A handout on designing an antibody Fv against a thioredoxin-like fold domain

One methionine sits at the heart of this site, with side chains from both antibody chains resting on it. It belongs to a bacterial thioredoxin-like fold domain-containing protein, a relative of proteins known for thiol chemistry. The binder is an antibody Fv, one heavy and one light variable domain. The structures and binding effects described here are all predictions; nothing was measured.

Target: MNKQISSIQVLGSGCPTCKKLFELTKQAVTELGLKIEVEYITDIQKIIELGVMSSPVLTINGKVALVGQLPSSEKIKELLITNNGKPEIKETGSCCSCGGKC
Starting design: VH: EVQLQESGAELMKPGASVKISCKATGYTYTYRHMEWIKQRPGHSLEWIGEININTGLAYYNEKVKGKVTFTADASSNTAYMQLSSLTSEDSAVYYCARVYKGREYWGQGTTLTVSS VL: DIELTQSPATLSVTPGDSVSLSCRASQSISDFLHWYQQKSHESPRLLIKYASTRESGIPSRFSGSGSGTDFTLSINSVETEDFGVYFCQQADQQPRTFGGGTKLDIK

Here is the predicted structure of the unmutated complex.
């Protein structure tokens, strides 16, 4: 827990699965002793900006950690712990065709 | 360019098991998932489920309970779907699909034929 | 599970005609409705995402509208390359589900 988590977001349409993911994520944050609030976002435009096509979404420091699944609180804790220290992973291939849409 | 390459067509007998693979090439990033879709001849598309390749976390459609198992090899960016206890109902084309940077990519499909 | 009902089941049209295809969800799915085209012996191709956003490379004659439960795919001036089967998919809630399809046949 030495590296900062600066944001934790649950995004979705407000469906039951979205709300459950939000509650499980809050539970995981509390159980890890993290001093950060989990944001709950229902603005679909923000989901589109993340480049995902399914709901719900969990992000950690703005990076997508989970799409369309409802894992246990323990698995969410693992995601919070492992993402906390990982550097950005550089892609080794070329960018996809950049006809304005990469 | 992202490409999804599925394993080749399979001809199987009832009661057997089969494992279909889907290898992603192009880009690698921290969140990687793979969806699986079934299409029987003359039928609609049926979402089977998905797996996160990095974590192994999987979600299955209840309709495939006990039939399907997802696995993944993160180092090779490959997802696997195993079907067990094959019947004629399992004869279908199986697609893998992935969303990457707001775009959706599909494998070419793997045709499974279960002959009685 | 959320059911998607597509209508009509089949359309027979002449190139140049304009058509509308319907997809109705059994409960609200917000804008998480995607449209696919599938030609014979091919993988499905994404046409419209989020009910109304055209995928890159898709001709402008394809458009989508609707939100909530009632969705429409419109094709203005159908071309011979457009016939095939069209599916809607909801991705708001798991399991993700597809409609039964609308077959677009050329007369």
């Amino acid at each position: 827990m030495n590296k900062q988590i600066s944001s934790i977001q649950v995004l979705g349409s407000g469906c039951p699965t979205c709300k459950k993911l939000f509650e499980l994520t809050k539970q995981a944050v509390t159980e890890l002793g993290l001093k950060i609030e989990v944001e709950y976002i229902t603005d679909i435009q923000k989901i589109i900006e993340l480049g995902v096509m399914s709901s719900p979404v969990l992000t950690i420091n703005g990076k997508v950690a989970l799409v369309g699944q409802l894992p246990s609180s323990e698995k969410i804790k693992e995601l919070l712990i492992t993402n906390n220290g990982k550097p950005e992973i550089k892609e080794t291939g070329s960018c996809c065709s950049c006809g304005g849409k990469c | 360019e992202v490409q999804l390459q599925e394993s080749g067509a399979e001809l199987m007998k009832p009661g057997a098991s089969v494992k279909i693979s889907c290898k992603a090439t192009g880009y690698t990033y921290t969140y990687r998932h793979m969806e699986w879709i079934k299409q029987r001849p003359g039928h609609s598309l049926e979402w089977i489920g998905e797996i996160n390749i990095n974590t192994g976390l999987a979600y299955y459609n209840e309709k495939v309970k006990g039939k399907v198992t997802f696995t993944a090899d993160a180092s090779s960016n490959t997802a696997y779907m195993q079907l067990s206890s094959l019947t004629s109902e399992d004869s279908a084309v199986y697609y893998c699909a992935r969303v990457y940077k707001g775009r959706e990519y599909w494998g070419q499909g793997t045709t499974l034929t279960v002959s009685s | 599970d959320i059911e998607l009902t597509q209508s009509p089941a089949t359309l027979s049209v002449t190139p140049g005609d304009s058509v509308s295809l319907s997809c109705r969800a059994s409960q609200s799915i917000s804008d998480f409705l995607h449209w696919y085209q599938q030609k014979s012996h091919e993988s499905p191709r994404l046409l419209i995402k989020y009910a109304s956003t055209r995928e890159s490379g898709i001709p402008s004659r394809f458009s989508g509208s609707g939100s909530g439960t009632d969705f429409t795919l419109s094709i203005n001036s159908v071309e011979t390359e457009d016939f095939g089967v069209y599916f809607c998919q909801q991705a708001d809630q798991q399991p993700r589900t597809f409609g039964g399809g609308t077959k677009l046949d050329i007369k």

Numbering runs sequentially along each chain, not by an antibody scheme. Binder residues are always marked heavy or light; all others belong to the target. The methionine is M53. In the starting model, heavy V99 and E104 and light F32, H34, L46 and Y50 all lie against it. To one side, heavy Y31 covers the strand V64-V67 and heavy E50 and L57 meet Q69; to the other, light CDR-L3 runs along S13, S54 and S55. Each candidate below is compared with the incumbent, the best design so far.

1. What do two aromatic swaps in CDR-H1 do, heavy Y29->W + heavy Y31->F? Heavy Y29 only grazes E91, while heavy Y31 lies along V64, A65, L66 and V67 and its side chain hydrogen-bonds to the backbone of V67. The candidate underperforms in silico, and the starting design stays the incumbent. The model gives no dependable placement for the new residues. Phenylalanine keeps the ring but has no hydroxyl, so the lost bond to V67 may be part of the cost.

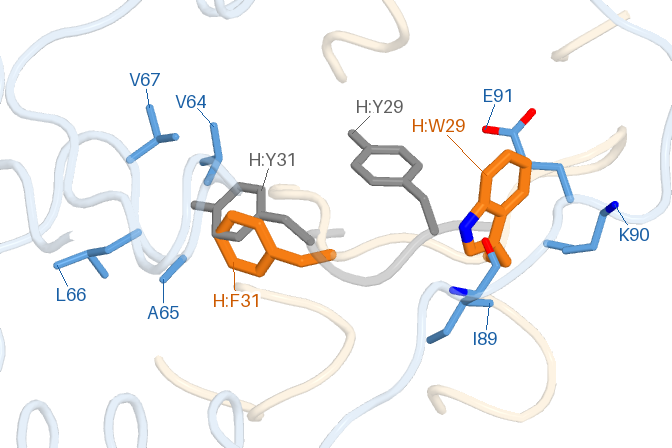
Heavy Y29->W and Y31->F modelled onto the earlier pose near V64-V67 and I89-E91, with old side chains gray, new ones orange and target residues blue. Throughout, dashed lines are the polar contacts of just the one model drawn; the text counts only contacts that most of the models share.

2. Can residues without steady contacts be changed freely, as in heavy Y27->F + heavy Y100->R? Heavy Y27 is in CDR-H1 and heavy Y100 in CDR-H3, and neither holds a lasting target contact. The candidate underperforms by a wide margin in silico, so the incumbent stands. Its pose is too uncertain to read, and the earlier contacts don't explain the drop.

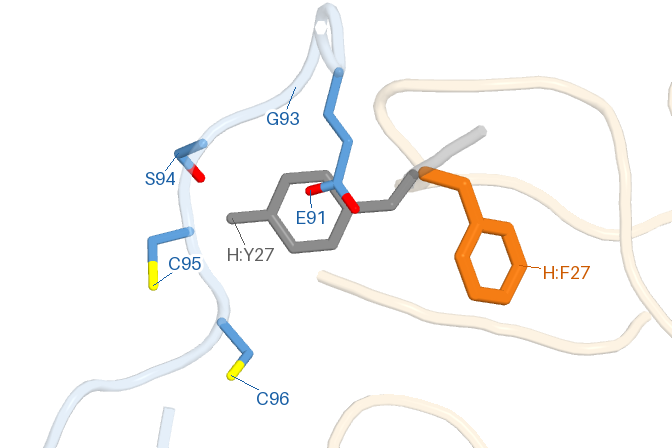
Heavy Y27->F modelled onto the earlier pose, near E91 and the G93-C96 stretch.

3. How does the site take heavy Y29->H + light A91->I? Heavy Y29 grazes E91; light A91, in CDR-L3, sits on S54 and shares a backbone-to-backbone hydrogen bond with S55. In silico this one falls far short of the incumbent, which is kept. No trustworthy new contacts emerge. Isoleucine is much bulkier than alanine, so crowding beside S54 is a plausible cause, though the histidine is not ruled out.

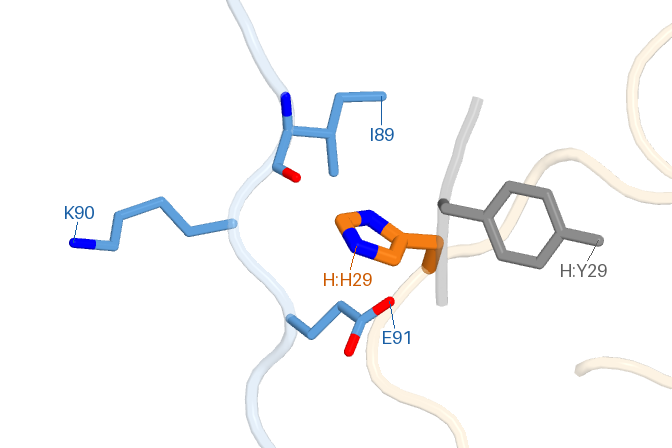
Heavy Y29->H modelled onto the earlier pose, beside I89, K90 and E91.

4. What if two light-chain contacts turn more polar, light Y50->N + light A91->E? Light Y50, in CDR-L2, covers I48 and M53, and its side chain hydrogen-bonds to the backbone of V52; light A91 keeps its place at S54 and S55. The candidate underperforms badly in silico and the incumbent remains. The predicted pose is unreliable. Asparagine is small and polar, probably a poor cover for I48 and M53, but the glutamate came with it.

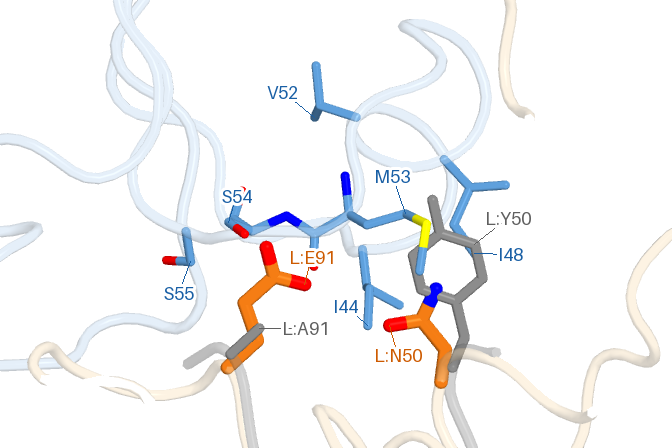
Light Y50->N and A91->E modelled onto the earlier pose, around I44, I48, V52, M53, S54 and S55.

5. Do plain aliphatic side chains serve the heavy chain, as in heavy Y31->V + heavy V99->L? Heavy Y31 covers the V64-V67 strand and bonds to V67; heavy V99, in CDR-H3, rests on M53. Far weaker predicted binding follows, and the incumbent holds. Again the new contacts can't be read with confidence. Valine has neither tyrosine's ring nor its hydroxyl, which may matter most, yet the leucine's share is unknown.

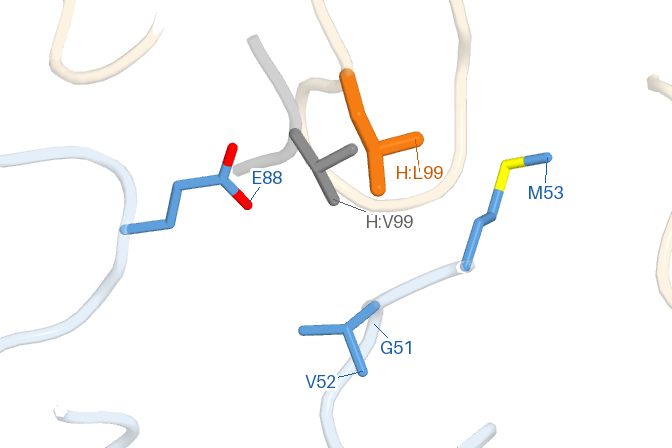
Heavy V99->L near G51, V52, M53 and E88.

6. What happens when two acids trade lengths, heavy E50->D + light D92->E? Heavy E50, in CDR-H2, hydrogen-bonds to Q69 and lies against it; light D92, in CDR-L3, hydrogen-bonds to S13. This candidate outperforms the starting design in silico and becomes the incumbent. Heavy D50 keeps its bond to Q69, and the backbone of heavy L57 adds another. Light E92 keeps S13, reaches C15 and gains a backbone bond to S55, while light Q93 leaves C15 and light R96 loses S54. The longer acid's extra reach is a likely help, but the two substitutions are not separated.

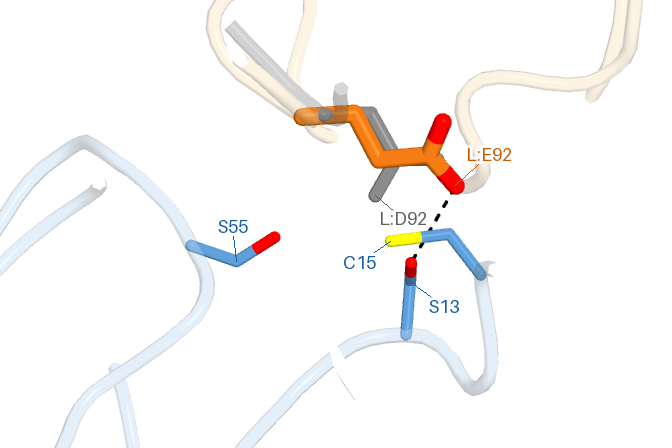
Light D92->E beside S13, C15 and S55.

7. Does the new incumbent accept heavy Y29->W + light Y50->M? Heavy Y29 now has no steady contact; light Y50 covers I48 and M53 and bonds to the backbone of V52. In silico the pair outperforms, and both substitutions are carried forward. The pose shifts. Heavy W29 still finds no steady partner, and light M50 keeps I48 and M53 but gives up the bond to V52. Light K49 now meets M53 and light R96 regains S54, while light E92 loses its backbone bond to S55. Methionine's flexible, greasy side chain may suit this patch, though tryptophan could share the credit.

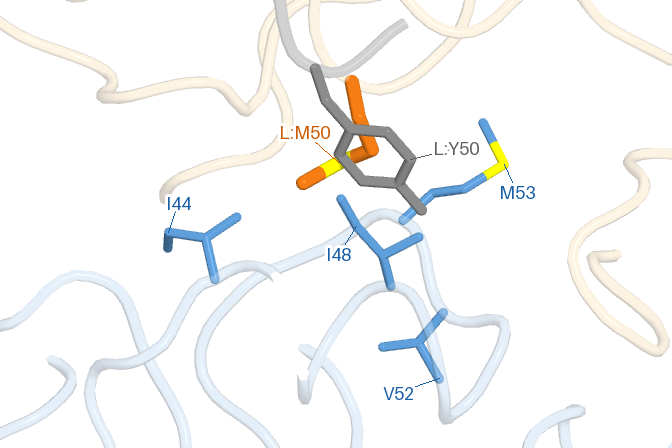
Light Y50->M over I44, I48, V52 and M53.

8. How much depends on two hydrophobic anchors, tested by heavy L57->R + light F32->L? Heavy L57, in CDR-H2, lies against Q69, P71 and K75 and has its backbone bond to Q69; light F32, in CDR-L1, spans S13, I44, I47, M53, S54 and S55. The candidate underperforms heavily in silico, leaving the incumbent in place. No firm pose is available. Arginine brings positive charge close to K75, a probable source of repulsion, and leucine is smaller than phenylalanine; the pair can't be untangled.

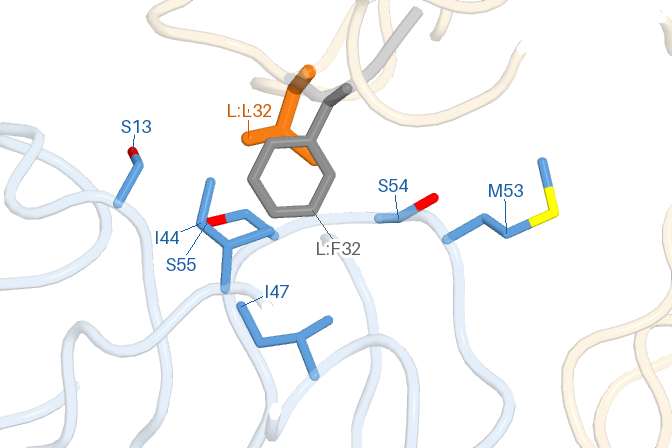
Light F32->L among S13, I44, I47, M53, S54 and S55.

9. Can CDR-H2 be rebuilt with heavy D50->P + heavy L57->Y? Heavy D50 hydrogen-bonds to Q69, and heavy L57 covers Q69, P71 and K75. In silico the result is far worse, and the incumbent survives. The variant's contacts are not resolved. Proline's side chain can't replace the acid's hydrogen bond, which is one likely loss; whether tyrosine is also too large here stays open.

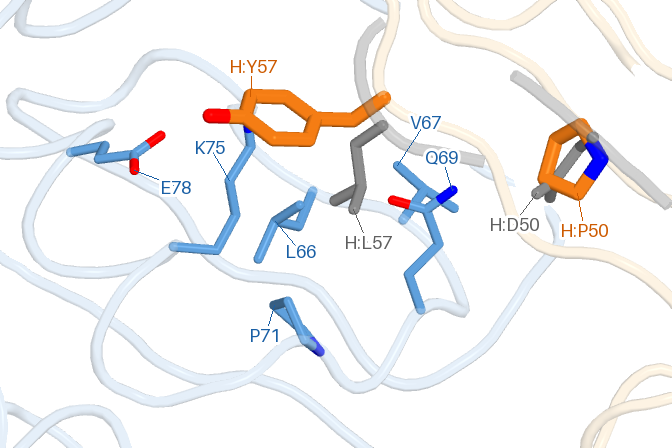
Heavy D50->P and L57->Y modelled onto the earlier pose, near L66, V67, Q69, P71, K75 and E78.

10. What do heavy Y27->L + heavy Y100->F change? Neither tyrosine has a steady target contact in the incumbent's model. In silico the candidate is level with the incumbent, which is retained. The pose moves somewhat, yet neither new side chain gains a lasting partner, consistent with the small effect.

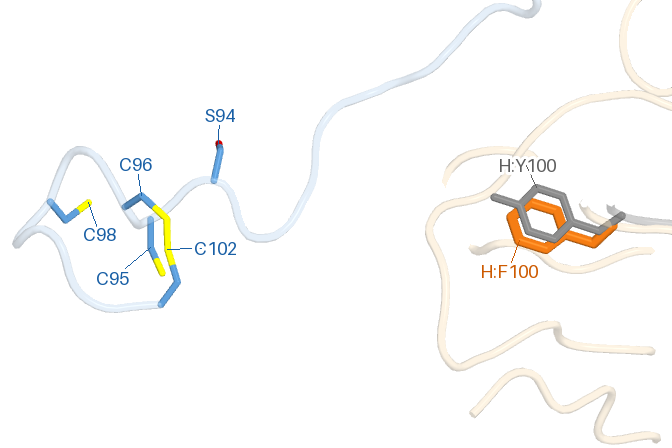
Heavy Y100->F near S94 and the cysteines C95, C96, C98 and C102.

11. Is there room at the tip of CDR-H3 for heavy K101->F + heavy G102->L? Heavy K101 lightly touches G51, and heavy G102 pairs with G51 backbone to backbone. The candidate underperforms severely in silico, and the incumbent stays. Its placement is not dependable. Glycine has no side chain, so leucine's added bulk probably disturbs this close pairing, with the loss of lysine's charge a second possibility.

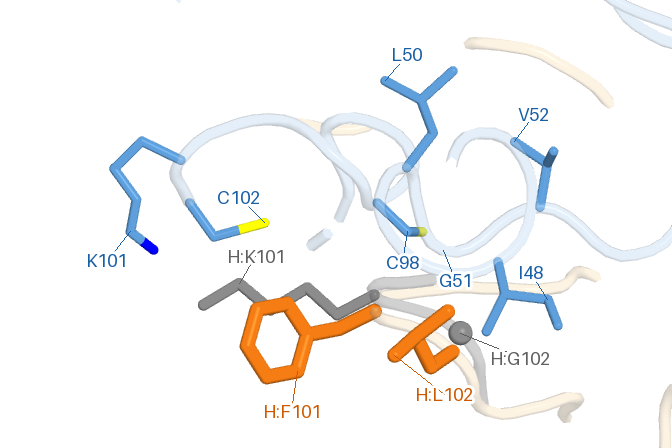
Heavy K101->F and G102->L modelled onto the earlier pose, around I48, L50, G51, V52, C98, K101 and C102.

12. Does tyrosine do better on its return, in heavy K101->R + light M50->Y? Heavy K101 has only its light touch on G51, and light M50 covers I48 and M53. In silico the candidate falls far behind, so the incumbent keeps methionine. Light Y50 actually touches more, adding I44 and the bond to V52's backbone, and light E92 regains its backbone bond to S55. Heavy R101 has no steady contact. These contacts don't account for so large a loss.

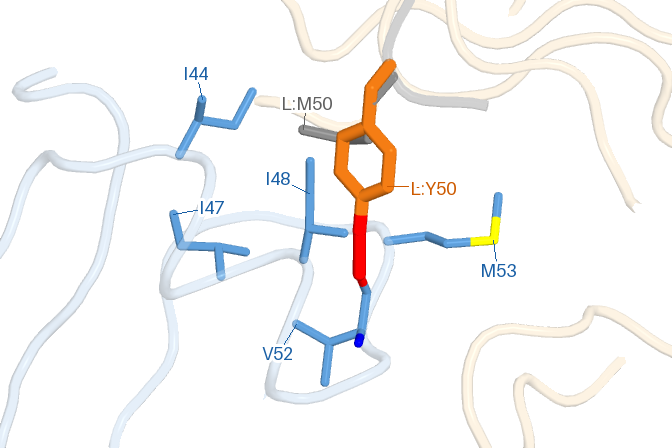
Light M50->Y over I44, I47, I48, V52 and M53.

13. What follows from reversing the character of two contacts, heavy L57->E + light E92->V? Heavy L57 rests on Q69, P71 and K75; light E92 hydrogen-bonds to S13 and lies against S13 and C15. The candidate underperforms by a large margin in silico, and the incumbent is unchanged. No reliable contacts replace the old ones. Valine can't form the side-chain hydrogen bond to S13, a likely penalty, while the glutamate's part is unresolved.

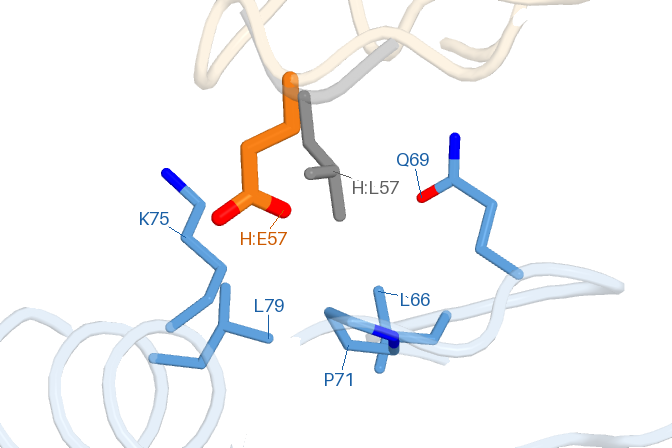
Heavy L57->E modelled onto the earlier pose, near L66, Q69, P71, K75 and L79.

14. How do heavy V99->P + light A91->Q behave? Heavy V99 lies on M53, and light A91 sits on S54 with its backbone bond to S55. Predicted binding is far weaker, so the incumbent continues. Light Q91 looks well connected: it keeps S54 and S55, reaches M53 and adds a hydrogen bond to S54. Across the interface, though, heavy P99 leaves M53, heavy L57 leaves P71 and K75, and heavy G102 loses G51. Those heavy-chain losses are the likelier explanation.

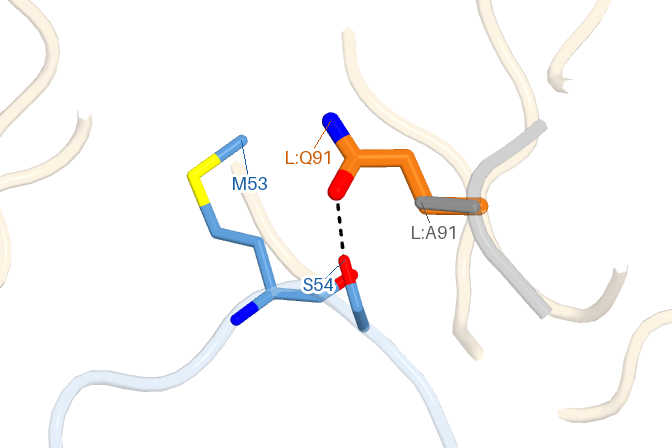
Light A91->Q beside M53 and S54.

15. Can heavy Y31->T + heavy G102->Y hold the site? Heavy Y31 lies against V64 and V67 in the incumbent, and heavy G102 pairs with the backbone of G51. The candidate underperforms greatly in silico, and the incumbent remains. The model can't place it confidently. Threonine is too small to cover the strand as tyrosine does, and tyrosine at 102 adds bulk where there was none; either could be responsible.

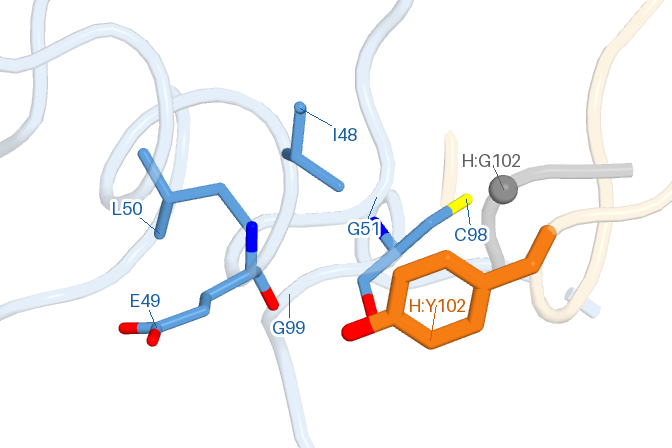
Heavy G102->Y modelled onto the earlier pose, near I48, E49, L50, G51, C98 and G99.

16. What comes of heavy N54->D + light D31->L? Heavy N54, in CDR-H2, has no steady contact, and light D31, in CDR-L1, just reaches I44. The candidate outperforms in silico and takes over as incumbent, carrying both substitutions. Light L31 now rests on I44, while light F32 lets go of S13 and heavy D54 still touches nothing steadily. A greasy side chain suits isoleucine better than a charged one, a reasonable but unisolated explanation.

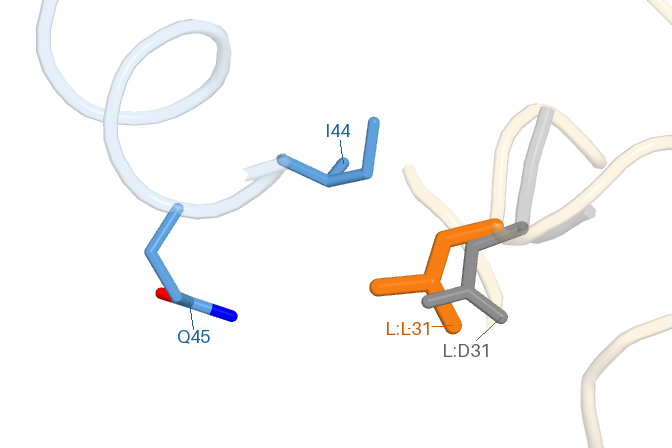
Light D31->L beside I44 and Q45.

17. Do two polar changes around M53 help, heavy E104->Q + light M50->H? Heavy E104, in CDR-H3, lies on M53, and light M50 covers I48 and M53. In silico the candidate underperforms, and the incumbent is kept. Heavy Q104 stays on M53, and light H50 retains both contacts and adds a bond to V52's backbone; only light K49 leaves M53. That small loss hardly explains the result.

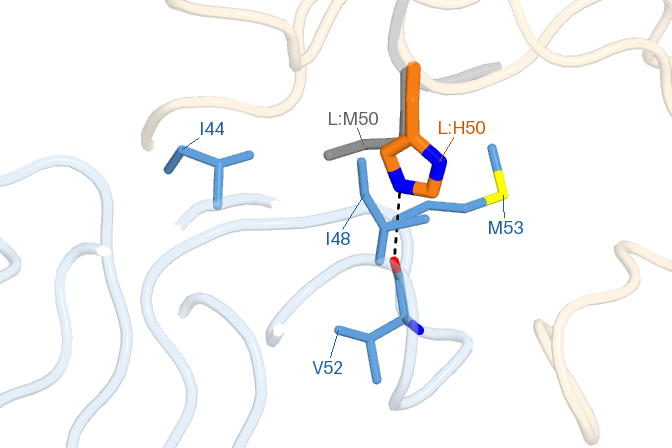
Light M50->H near I44, I48, V52 and M53.

The overall best is therefore the candidate from paragraph 16. It differs from the start by heavy Y29->W, E50->D and N54->D, and light D31->L, Y50->M and D92->E, and its predicted binding is far better.

Final design: VH: EVQLQESGAELMKPGASVKISCKATGYTWTYRHMEWIKQRPGHSLEWIGDINIDTGLAYYNEKVKGKVTFTADASSNTAYMQLSSLTSEDSAVYYCARVYKGREYWGQGTTLTVSS VL: DIELTQSPATLSVTPGDSVSLSCRASQSISLFLHWYQQKSHESPRLLIKMASTRESGIPSRFSGSGSGTDFTLSINSVETEDFGVYFCQQAEQQPRTFGGGTKLDIK

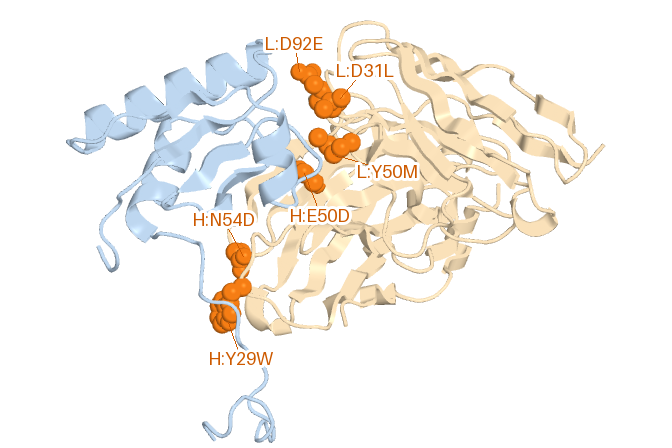
The whole final complex, target pale blue and binder pale orange, with the side chains that differ from the start as orange spheres.

What does this target want from a binder? Around M53, I44, I47 and I48, the predictions favor hydrophobic cover: light F32, L31 and M50, with heavy V99 opposite. At light 50, methionine is in the best design although tyrosine and histidine each make an extra hydrogen bond, so counting bonds is a poor guide there. Along V64-V67, they favor heavy Y31, whose ring and hydroxyl both have work to do; phenylalanine, valine and threonine all came in losing pairs.

At the edges, short polar links matter. Heavy D50 serves Q69, and light E92 serves S13. Heavy L57 suits Q69, P71 and K75, where arginine, tyrosine and glutamate all appeared in much weaker candidates. In the final model, heavy W29, Y100 and K101 also gather at E88, K101 through a salt bridge, so a positive charge there makes sense.

The predictions advise against side chains at heavy G102, bulk at light A91, and proline at heavy 50 or 99. Every candidate paired two substitutions, so these lessons remain provisional until each change is tried alone.